Scientist: The site has an aspartate in a loop, just past a helix, with several antibody side chains gathered around it. It belongs to a gammaproteobacterial dimethyladenosine transferase, and the binder is an antibody Fv.

The target sequence is: MRLIPYKEKPYPVTDIAMLSRITSQAFNQRRKTLRNSLGGLLTAEDMLALDIDPTARAENISVEQYCKVANWLSSQQQHAE

The starting design is: VH: QVQLVQSGAEVKKPGSSVKVSCKASGGSLSTSAVSWVRQAPGQGLEWMGWIIFITGTTNYAQKFQGRVIITADESSNTAYMELNSLKSEDTAVYYCAKSIILYDASTGRYYPYGMYIWGQGTMVTVSS VL: DIVLTQTPLSLPVSLGDQASISCRSSQSLEDDDGDNYLHWYLQKPGQSPKLLIYKGSNRFSGVPDRFSGSGSGTDFTLKISRVEAEDLGVYFCSQSLQSPPITFGAGTKLELK

The two are predicted to dock like this:
């Protein structure tokens, strides 16, 4: 079997604390949809804009996708001040 | 809001190639999946393939395997679709579309669905 | 490849009517978790397609609640409770369970009588 090449560069994370918060909240409620588990942090519309299905569960989101969410949330907090 | 803007209409001769661009504004494609879908005049929608920016992987419909090349340039936030060996039946509007993505940890693969942002379409006419 | 059969291919209506469009799949579109990977799009004349419903019954952001999707497995229905002029166009169902490739139904043209 040949290995299929893939992107090896990790997705950048600008706020590790935000990433930890998001992943902890999603996985502590892993039986719930992301709309329900992360609804206090971002809306279903926010999730869809990030290519994320709000009806999916925590295990349906990759580390790279959680990083994108964390970076997006950090940028929103900077503008919401 | 993310918008997809495609390159302009093209008129091509049989046997030639076309390369259509699809540039995103208002957001990054770096974690996106972009599909290419075509529509011949008066006909339905036909999926051609996708590229998943996270992994750089492509998949093509069997009908286009060997003729289509889908690529991505993260630095310019642009996807491309190149169709080679054009025939008159390739006359169509070509759309790019950005999808919702599901991740399956058991396979390590991404599964795009729900194309929710579409480019404006690029008319490609193949005539002698 | 999964074949999707839409009926009817043409659906003449009056404004205010209820409309119902069927999509039948050659294979089940239900995954192990019970999710159905059947999606609905509307293409208005001269426009790109737009996503209406994803995973059988989930309305996409901004889609009016007069649109509803139902069904499971091989049989799916899109309903419009009260047709408005902006709803006219061609409706496509699409599947993504057996992808690649993503496949589409042939379309249903919703048009005025």
């Amino acid at each position: 079997m040949r290995l299929i090449p893939y992107k090896e560069k990790p997705y950048p994370v600008t706020d590790i604390a935000m990433l930890s918060r998001i992943t902890s909240q999603a996985f502590n409620q892993r039986r719930k949809t992301l709309r329900n588990s992360l609804g206090g942090l971002l809306t279903a519309e926010d999730m869809l804009a990030l290519d994320i299905d709000p009806t999916a569960r925590a295990e349906n989101i990759s580390v790279e996708q959680y990083c994108k969410v964390a970076n997006w949330l950090s940028s929103q907090q900077q503008h919401a001040e | 809001q993310v918008q997809l803007v495609q390159s302009g209409a093209e008129v091509k001769k049989p046997g030639s190639s076309v390369k259509v661009s699809c540039k995103a504004s208002g957001g990054s494609l770096s974690t996106s999946a972009v599909s290419w879908v075509r529509q011949a005049p008066g006909q339905g929608l036909e999926w051609m393939g996708w590229i998943i920016f996270i992994t750089g992987t492509t998949n093509y419909a069997q009908k286009f395997q060997g003729r289509v090349i889908i690529t991505a340039d993260e630095s310019s936030n642009t996807a491309y679709m190149e169709l080679n060996s054009l025939k008159s039946e390739d006359t169509a509007v070509y759309y790019c579309a950005k999808s919702i993505i599901l991740y399956d940890a058991s396979t390590g693969r991404y599964y795009p669905y729900g194309m929710y942002i579409w480019g404006q379409g690029t008319m490609v006419t193949v005539s002698s | 490849d999964i074949v999707l059969t839409q009926t009817p291919l043409s659906l003449p209506v009056s404004l205010g009517d209820q409309a119902s469009i069927s999509c039948r799949s050659s294979q089940s579109l239900e995954d192990d978790d019970g999710d159905n990977y059947l999606h609905w799009y509307l293409q208005k004349p001269g426009q790109s397609p737009k996503l209406l419903i994803y995973k059988g019954s989930n309305r996409f952001s901004g889609v009016p609640d007069r649109f509803s999707g139902s069904g499971s497995g091989t049989d799916f229905t899109l309903k419009i409770s009260r047709v408005e002029a902006e709803d006219l166009g061609v409706y496509f169902c699409s599947q993504s369970l057996q992808s690649p490739p993503i496949t589409f139904g042939a379309g249903t043209k919703l048009e005025l009588k």

Colleague: That is target Asp51, numbering sequentially along each chain rather than by an antibody scheme. All structures and binding outcomes here are computed, not measured. Each trial is compared with the template, the best design so far.

Scientist: What does heavy-chain K98E do?

Colleague: It is predicted to be very harmful. Lys98, in CDR-H3, forms a salt bridge with target Asp51, and with glutamate the complex has no reliable pose. Attraction probably turns into repulsion.

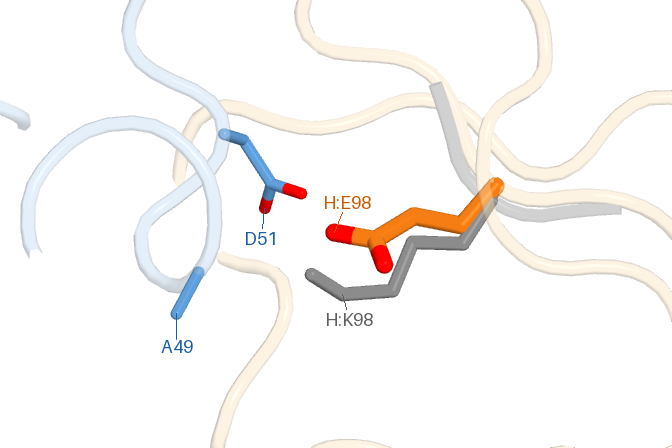
Heavy-chain K98E, laid onto the earlier pose, near target Ala49 and Asp51, with the old side chain gray, the new orange and target residues blue. Only one of the repeated predictions is pictured each time, with dashes for its possible hydrogen bonds; the text follows the consensus of the predictions, so the two can differ.

Scientist: And heavy-chain T55V with Y110E?

Colleague: The pair ranks far worse, and its placement is uncertain. Thr55 in CDR-H2 only grazes the target, whereas Tyr110 in CDR-H3 hydrogen-bonds to target Ser62 and Glu64. A carboxylate facing Glu64 is a plausible problem, but the swaps aren't separated.

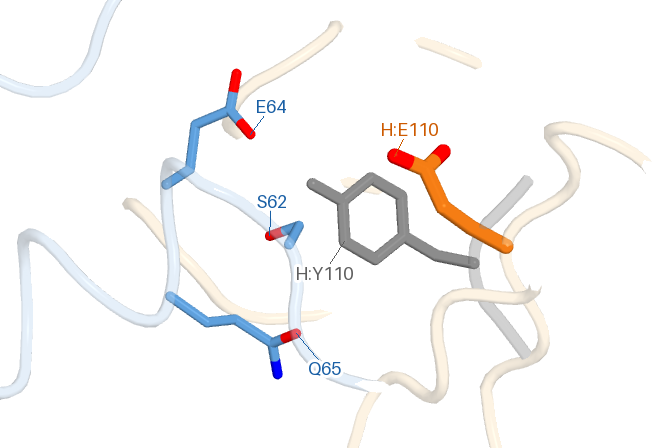
Heavy-chain Y110E near target Ser62, Glu64 and Gln65.

Scientist: How does light-chain Y54V fare?

Colleague: The modelled interaction gets weaker. This framework tyrosine lies against target Asp53, which valine hardly reaches. Heavy-chain Tyr110 gains contact with target Gln65, apparently without compensating.

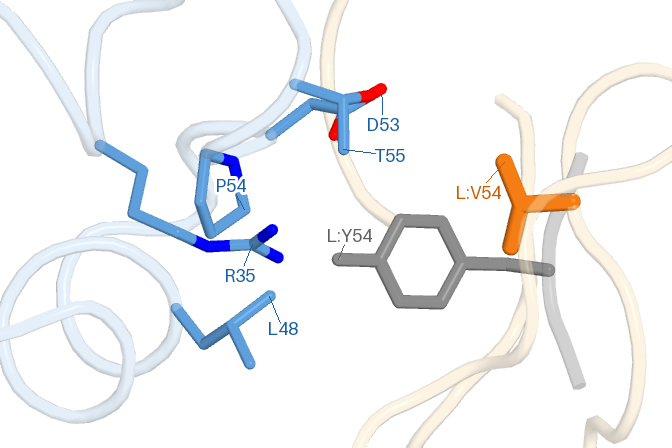
Light-chain Y54V near target Leu48, Asp53 and Pro54.

Scientist: Take heavy-chain I54V and Y103T together.

Colleague: That is a predicted loss. Valine gives up Ile54's contact with target Glu64. In CDR-H3, threonine keeps Tyr103's backbone hydrogen bond with target Asn60 but no longer covers Ile61 and Ser62. Heavy-chain Ile101 also loses its backbone bond to target Asp51. Either swap could contribute.

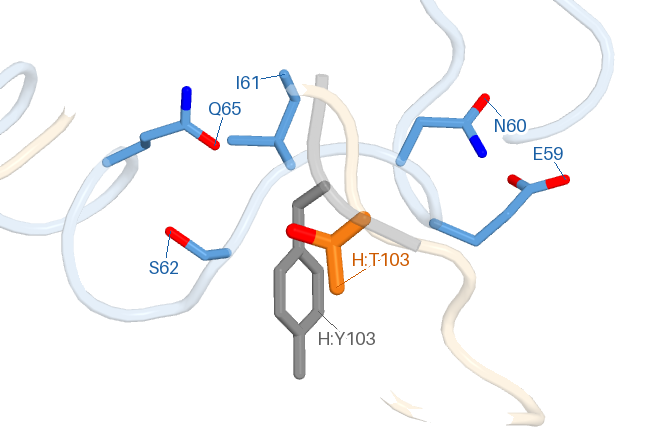
Heavy-chain Y103T near target Asn60, Ile61 and Ser62.

Scientist: What about heavy-chain F53Y?

Colleague: It is inferior by the score. Neither ring at this CDR-H2 position makes lasting contact with the target, so the contacts don't explain the cost of the added hydroxyl.

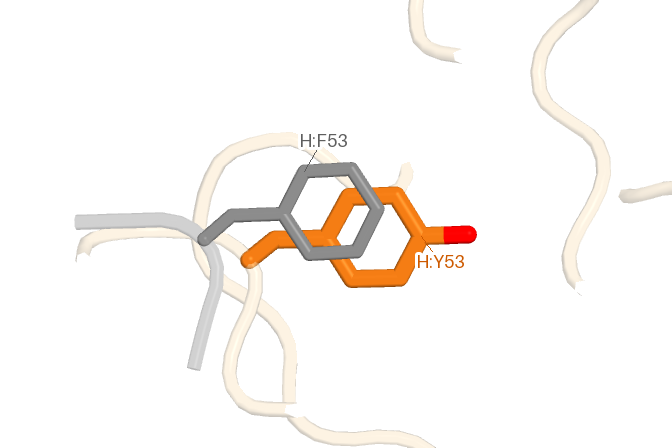
Heavy-chain F53Y, with no target residue close enough to draw.

Scientist: Suppose we combine heavy-chain T55D and Y116W.

Colleague: The combination is predicted to be harmless, with no gain, so the template stays. Asp55 sits clear of the target. In CDR-H3, tryptophan still rests against target Leu48 but lacks Tyr116's hydrogen bonds to Asp51 and the Leu48 backbone. Those bonds seem dispensable in this pairing.

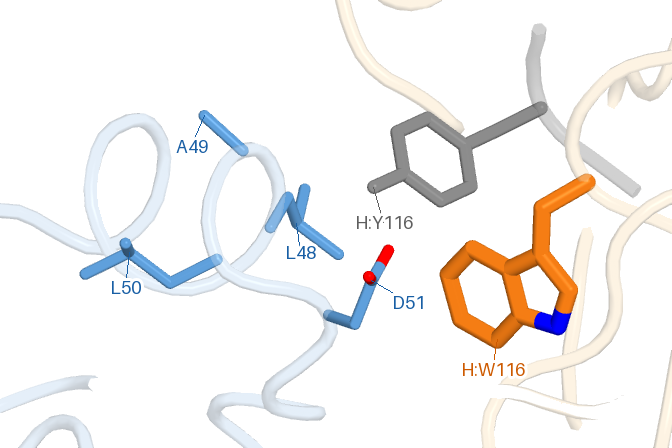
Heavy-chain Y116W near target Leu48 and Asp51.

Scientist: And light-chain Y54L?

Colleague: It ranks worse. Like valine, leucine only brushes target Asp53, and light-chain Asp33 now sits near the like-charged target Glu59. Both results suggest that tyrosine's reach and flat ring supply something aliphatic side chains don't.

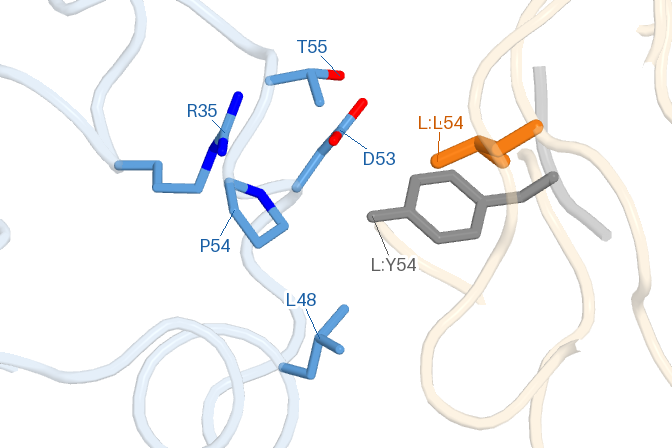
Light-chain Y54L near target Leu48, Asp53 and Pro54.

Scientist: What happens with heavy-chain I54D?

Colleague: The ranking is essentially unchanged. The isoleucine's contact with target Glu64 disappears, while heavy-chain Ile101 and Tyr110 settle against target Gln65. That contact looks replaceable, which shifts suspicion toward Y103T in the earlier pair, although valine wasn't tried alone.

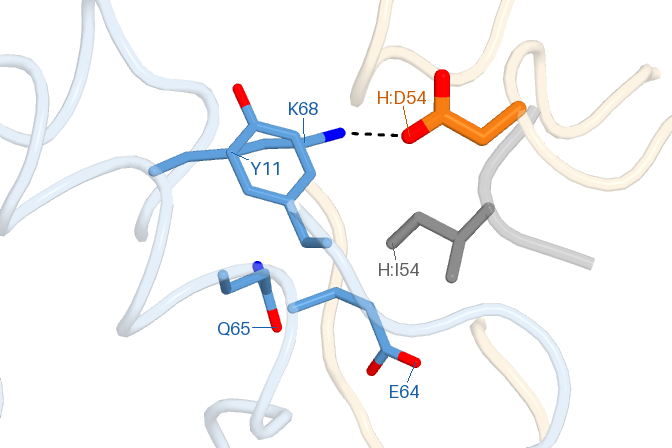
Heavy-chain I54D near target Glu64, Gln65 and Lys68.

Scientist: How about heavy-chain Y116H?

Colleague: It is predicted to be helpful and becomes the template. Histidine keeps the hydrogen bonds to target Asp51 and the Leu48 backbone while shedding tyrosine's close packing against both. A compact polar ring may fit beside the carboxylate more comfortably. Since the tryptophan variant holds level without these bonds, they are unlikely to be the whole explanation.

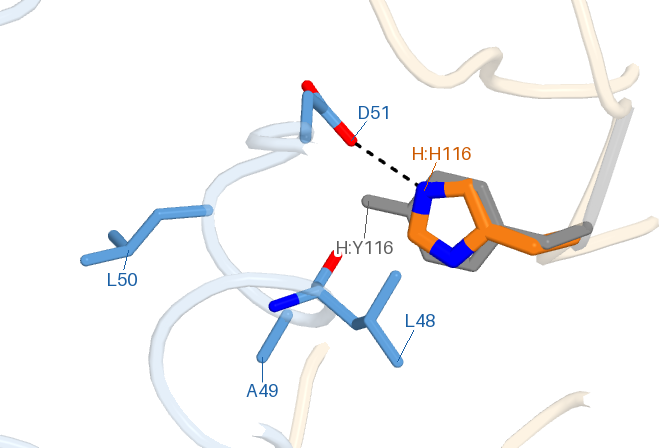
Heavy-chain Y116H near target Leu48 and Asp51.

Scientist: On that template, what does heavy-chain I100T do?

Colleague: The modelled interaction gets much weaker. Ile100 in CDR-H3 spans target Leu48 and Asp53, and threonine retains only Asp53. Next door, Ile101 loses its backbone bond to target Asp51, and Leu102 leaves target Asn60. The hydrophobic bulk probably helps seat this whole stretch of the loop.

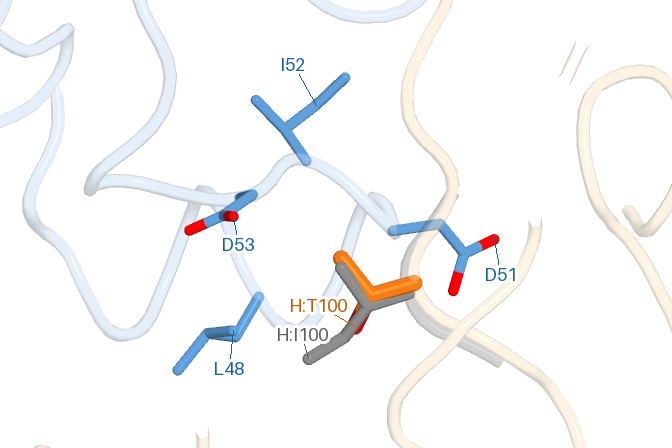
Heavy-chain I100T near target Leu48, Asp51, Ile52 and Asp53.

Scientist: Consider heavy-chain T55F with light-chain K55G.

Colleague: That gives a large predicted loss, with no dependable pose. Heavy-chain Thr55 has no regular partner, but light-chain Lys55 in CDR-L2 forms a salt bridge with target Asp53 and a hydrogen bond with target Thr55. Glycine can provide neither, though the bulky phenylalanine may also interfere.

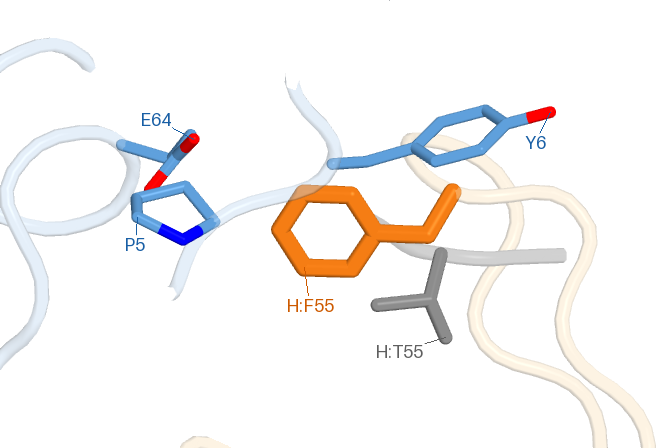
Heavy-chain T55F, laid onto the earlier pose, near target Pro5, Tyr6 and Glu64.

Scientist: And heavy-chain S30F with light-chain K55T?

Colleague: This pair is far inferior by the score. Ser30 in CDR-H1 only skims target Tyr11 and Lys68, and phenylalanine finds no partner. Threonine, short and uncharged, loses the lysine's links to target Asp53 and Thr55. Both trials removing this lysine suggest its charge and reach matter, though neither isolates it.

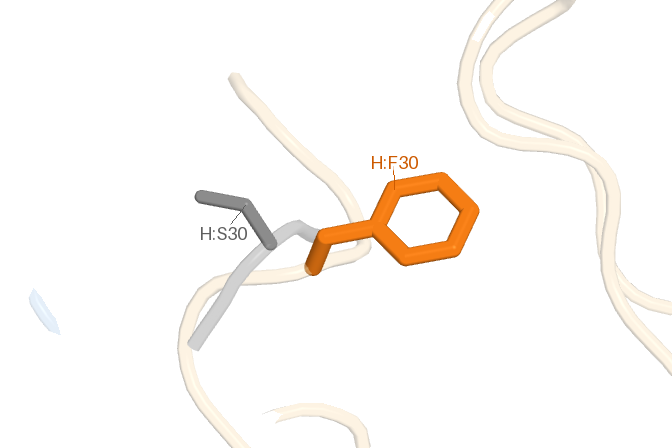
Heavy-chain S30F, with the old binder laid onto the new pose and no target residue close enough to draw.

Scientist: What comes of heavy-chain I54D plus Y103N?

Colleague: It ranks much worse. Asp54 again leaves target Glu64. Asn103 keeps the backbone bond with target Asn60 and contact with Ser62 but loses Ile61, and heavy-chain Leu102 comes away from Asn60. I54D alone is neutral on the earlier template, so the small, polar asparagine is the likelier cause.

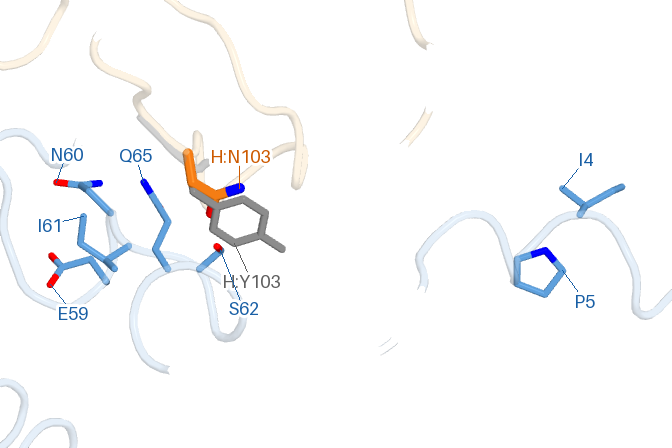
Heavy-chain Y103N near target Asn60, Ile61 and Ser62.

Scientist: What about heavy-chain T55D alone?

Colleague: It is predicted to be harmless, without improving on the template. Neither threonine nor aspartate consistently meets the target, so the added charge presumably has little to act on.

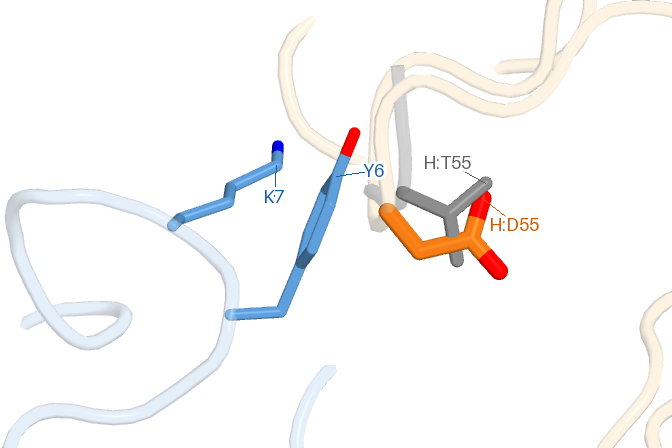
Heavy-chain T55D near target Tyr6 and Lys7.

Scientist: How do heavy-chain Y113V and G114M fare together?

Colleague: They bring a large predicted gain and become the template. Valine gives up Tyr113's hydrogen bond and packing with target Asp53, and methionine, replacing a glycine with no contact, only grazes that residue. Meanwhile heavy-chain Ile100 shifts from target Leu48 onto Asp51 and Ile52, and Ile101 trades its backbone bond with Asp51 for one to target Gln65.

Scientist: So where does the gain come from?

Colleague: The new side chains' contacts don't explain it. The pair may reshape CDR-H3 so that it sits better, but neither swap can be credited individually.

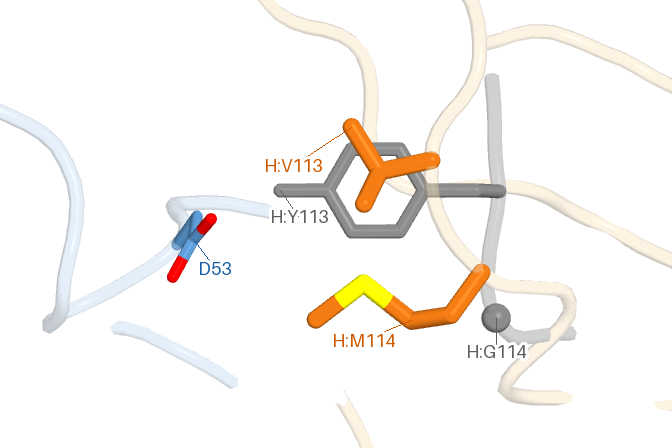
Heavy-chain Y113V and G114M near target Asp53.

Scientist: Now take heavy-chain S32A with T55D.

Colleague: The modelled interaction stays about as strong. Ser32 in CDR-H1 hydrogen-bonds to target Asp51 in the starting design but by now only brushes it, as alanine does. Asp55 remains without a partner. A salt bridge between heavy-chain Glu74 and target Lys9 disappears at no evident cost.

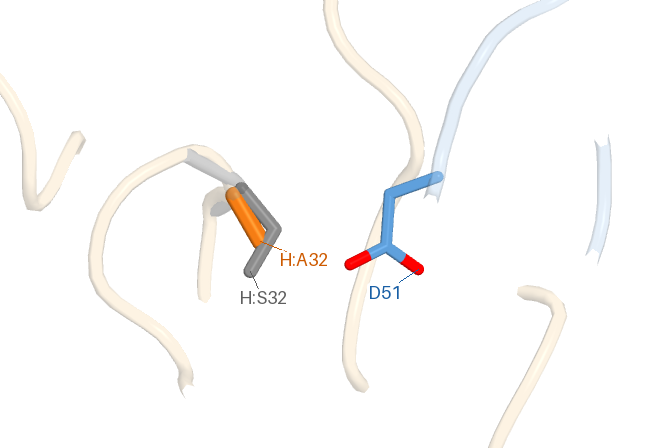
Heavy-chain S32A near target Asp51.

Scientist: And heavy-chain Y103L with light-chain D35E?

Colleague: The pair ranks level with the template. Leucine keeps the backbone bonds with target Asn60 and leans on that residue instead of Ile61 and Ser62. In CDR-L1, glutamate loses Asp35's salt bridge to target Arg57. Threonine also leaves Ile61 and Ser62, in a variant that ranks worse, so hydrophobic bulk may matter more than those particular contacts. The partner swaps and templates differ, so that is tentative.

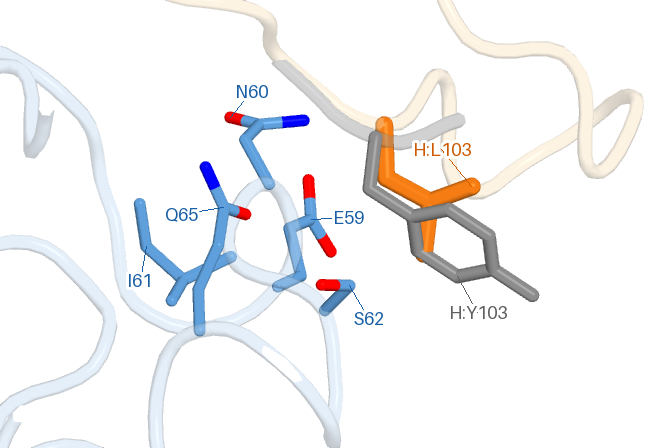
Heavy-chain Y103L near target Asn60, Ile61 and Ser62.

Scientist: What does heavy-chain S32A do by itself?

Colleague: There is no appreciable predicted gain or loss. Alanine skims target Asp51 as serine does, and heavy-chain Glu74 again parts from target Lys9. Neither the hydroxyl nor that bridge appears necessary.

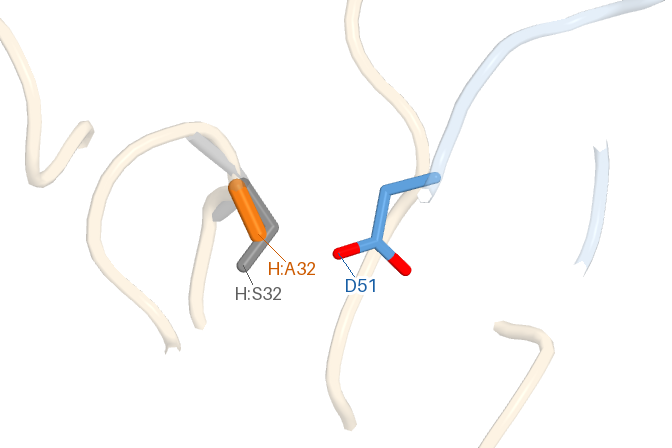
Heavy-chain S32A near target Asp51.

Scientist: Which design is best overall?

Colleague: The one carrying heavy-chain Y113V, G114M and Y116H. It ranks far better than the start, and its interface is confidently predicted.

Its sequence is: VH: QVQLVQSGAEVKKPGSSVKVSCKASGGSLSTSAVSWVRQAPGQGLEWMGWIIFITGTTNYAQKFQGRVIITADESSNTAYMELNSLKSEDTAVYYCAKSIILYDASTGRYYPVMMHIWGQGTMVTVSS VL: DIVLTQTPLSLPVSLGDQASISCRSSQSLEDDDGDNYLHWYLQKPGQSPKLLIYKGSNRFSGVPDRFSGSGSGTDFTLKISRVEAEDLGVYFCSQSLQSPPITFGAGTKLELK

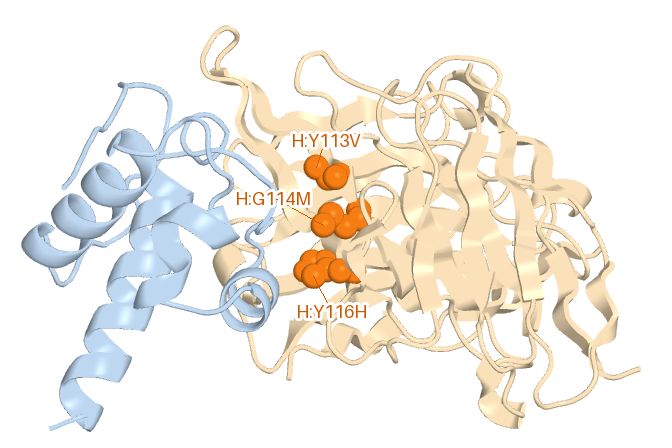
The final complex, with the target pale blue, the binder pale orange and side chains that differ from the start as orange spheres.

Scientist: What does this target want from a binder?

Colleague: The predictions favor positive charges facing its loop aspartates: heavy-chain Lys98 at target Asp51 and, less directly tested, light-chain Lys55 at target Asp53. They favor hydrophobic heavy-chain Ile100 across target Asp51 to Asp53, and compact, hydrogen-bonding His116 beside Asp51. Light-chain position 54 does best with tyrosine, which finally rests against target Leu48 and Pro54.

Along target Asn60 to Glu64, they favor a bulky, largely nonpolar residue at heavy-chain 103, with its backbone bonded to Asn60, and probably Tyr110's hydrogen bonds. Heavy-chain Val113 and Met114 are best kept as a pair.

Scientist: And what should a design avoid?

Colleague: The predictions disfavor an acid at heavy-chain 98, and possibly 110, small polar residues at heavy-chain 100 and probably 103, and tyrosine at heavy-chain 53. On the light chain, they disfavor valine or leucine at 54 and probably any loss of Lys55. Alanine at heavy-chain 32, or aspartate at heavy-chain 54 or 55, is tolerated but brings no predicted benefit.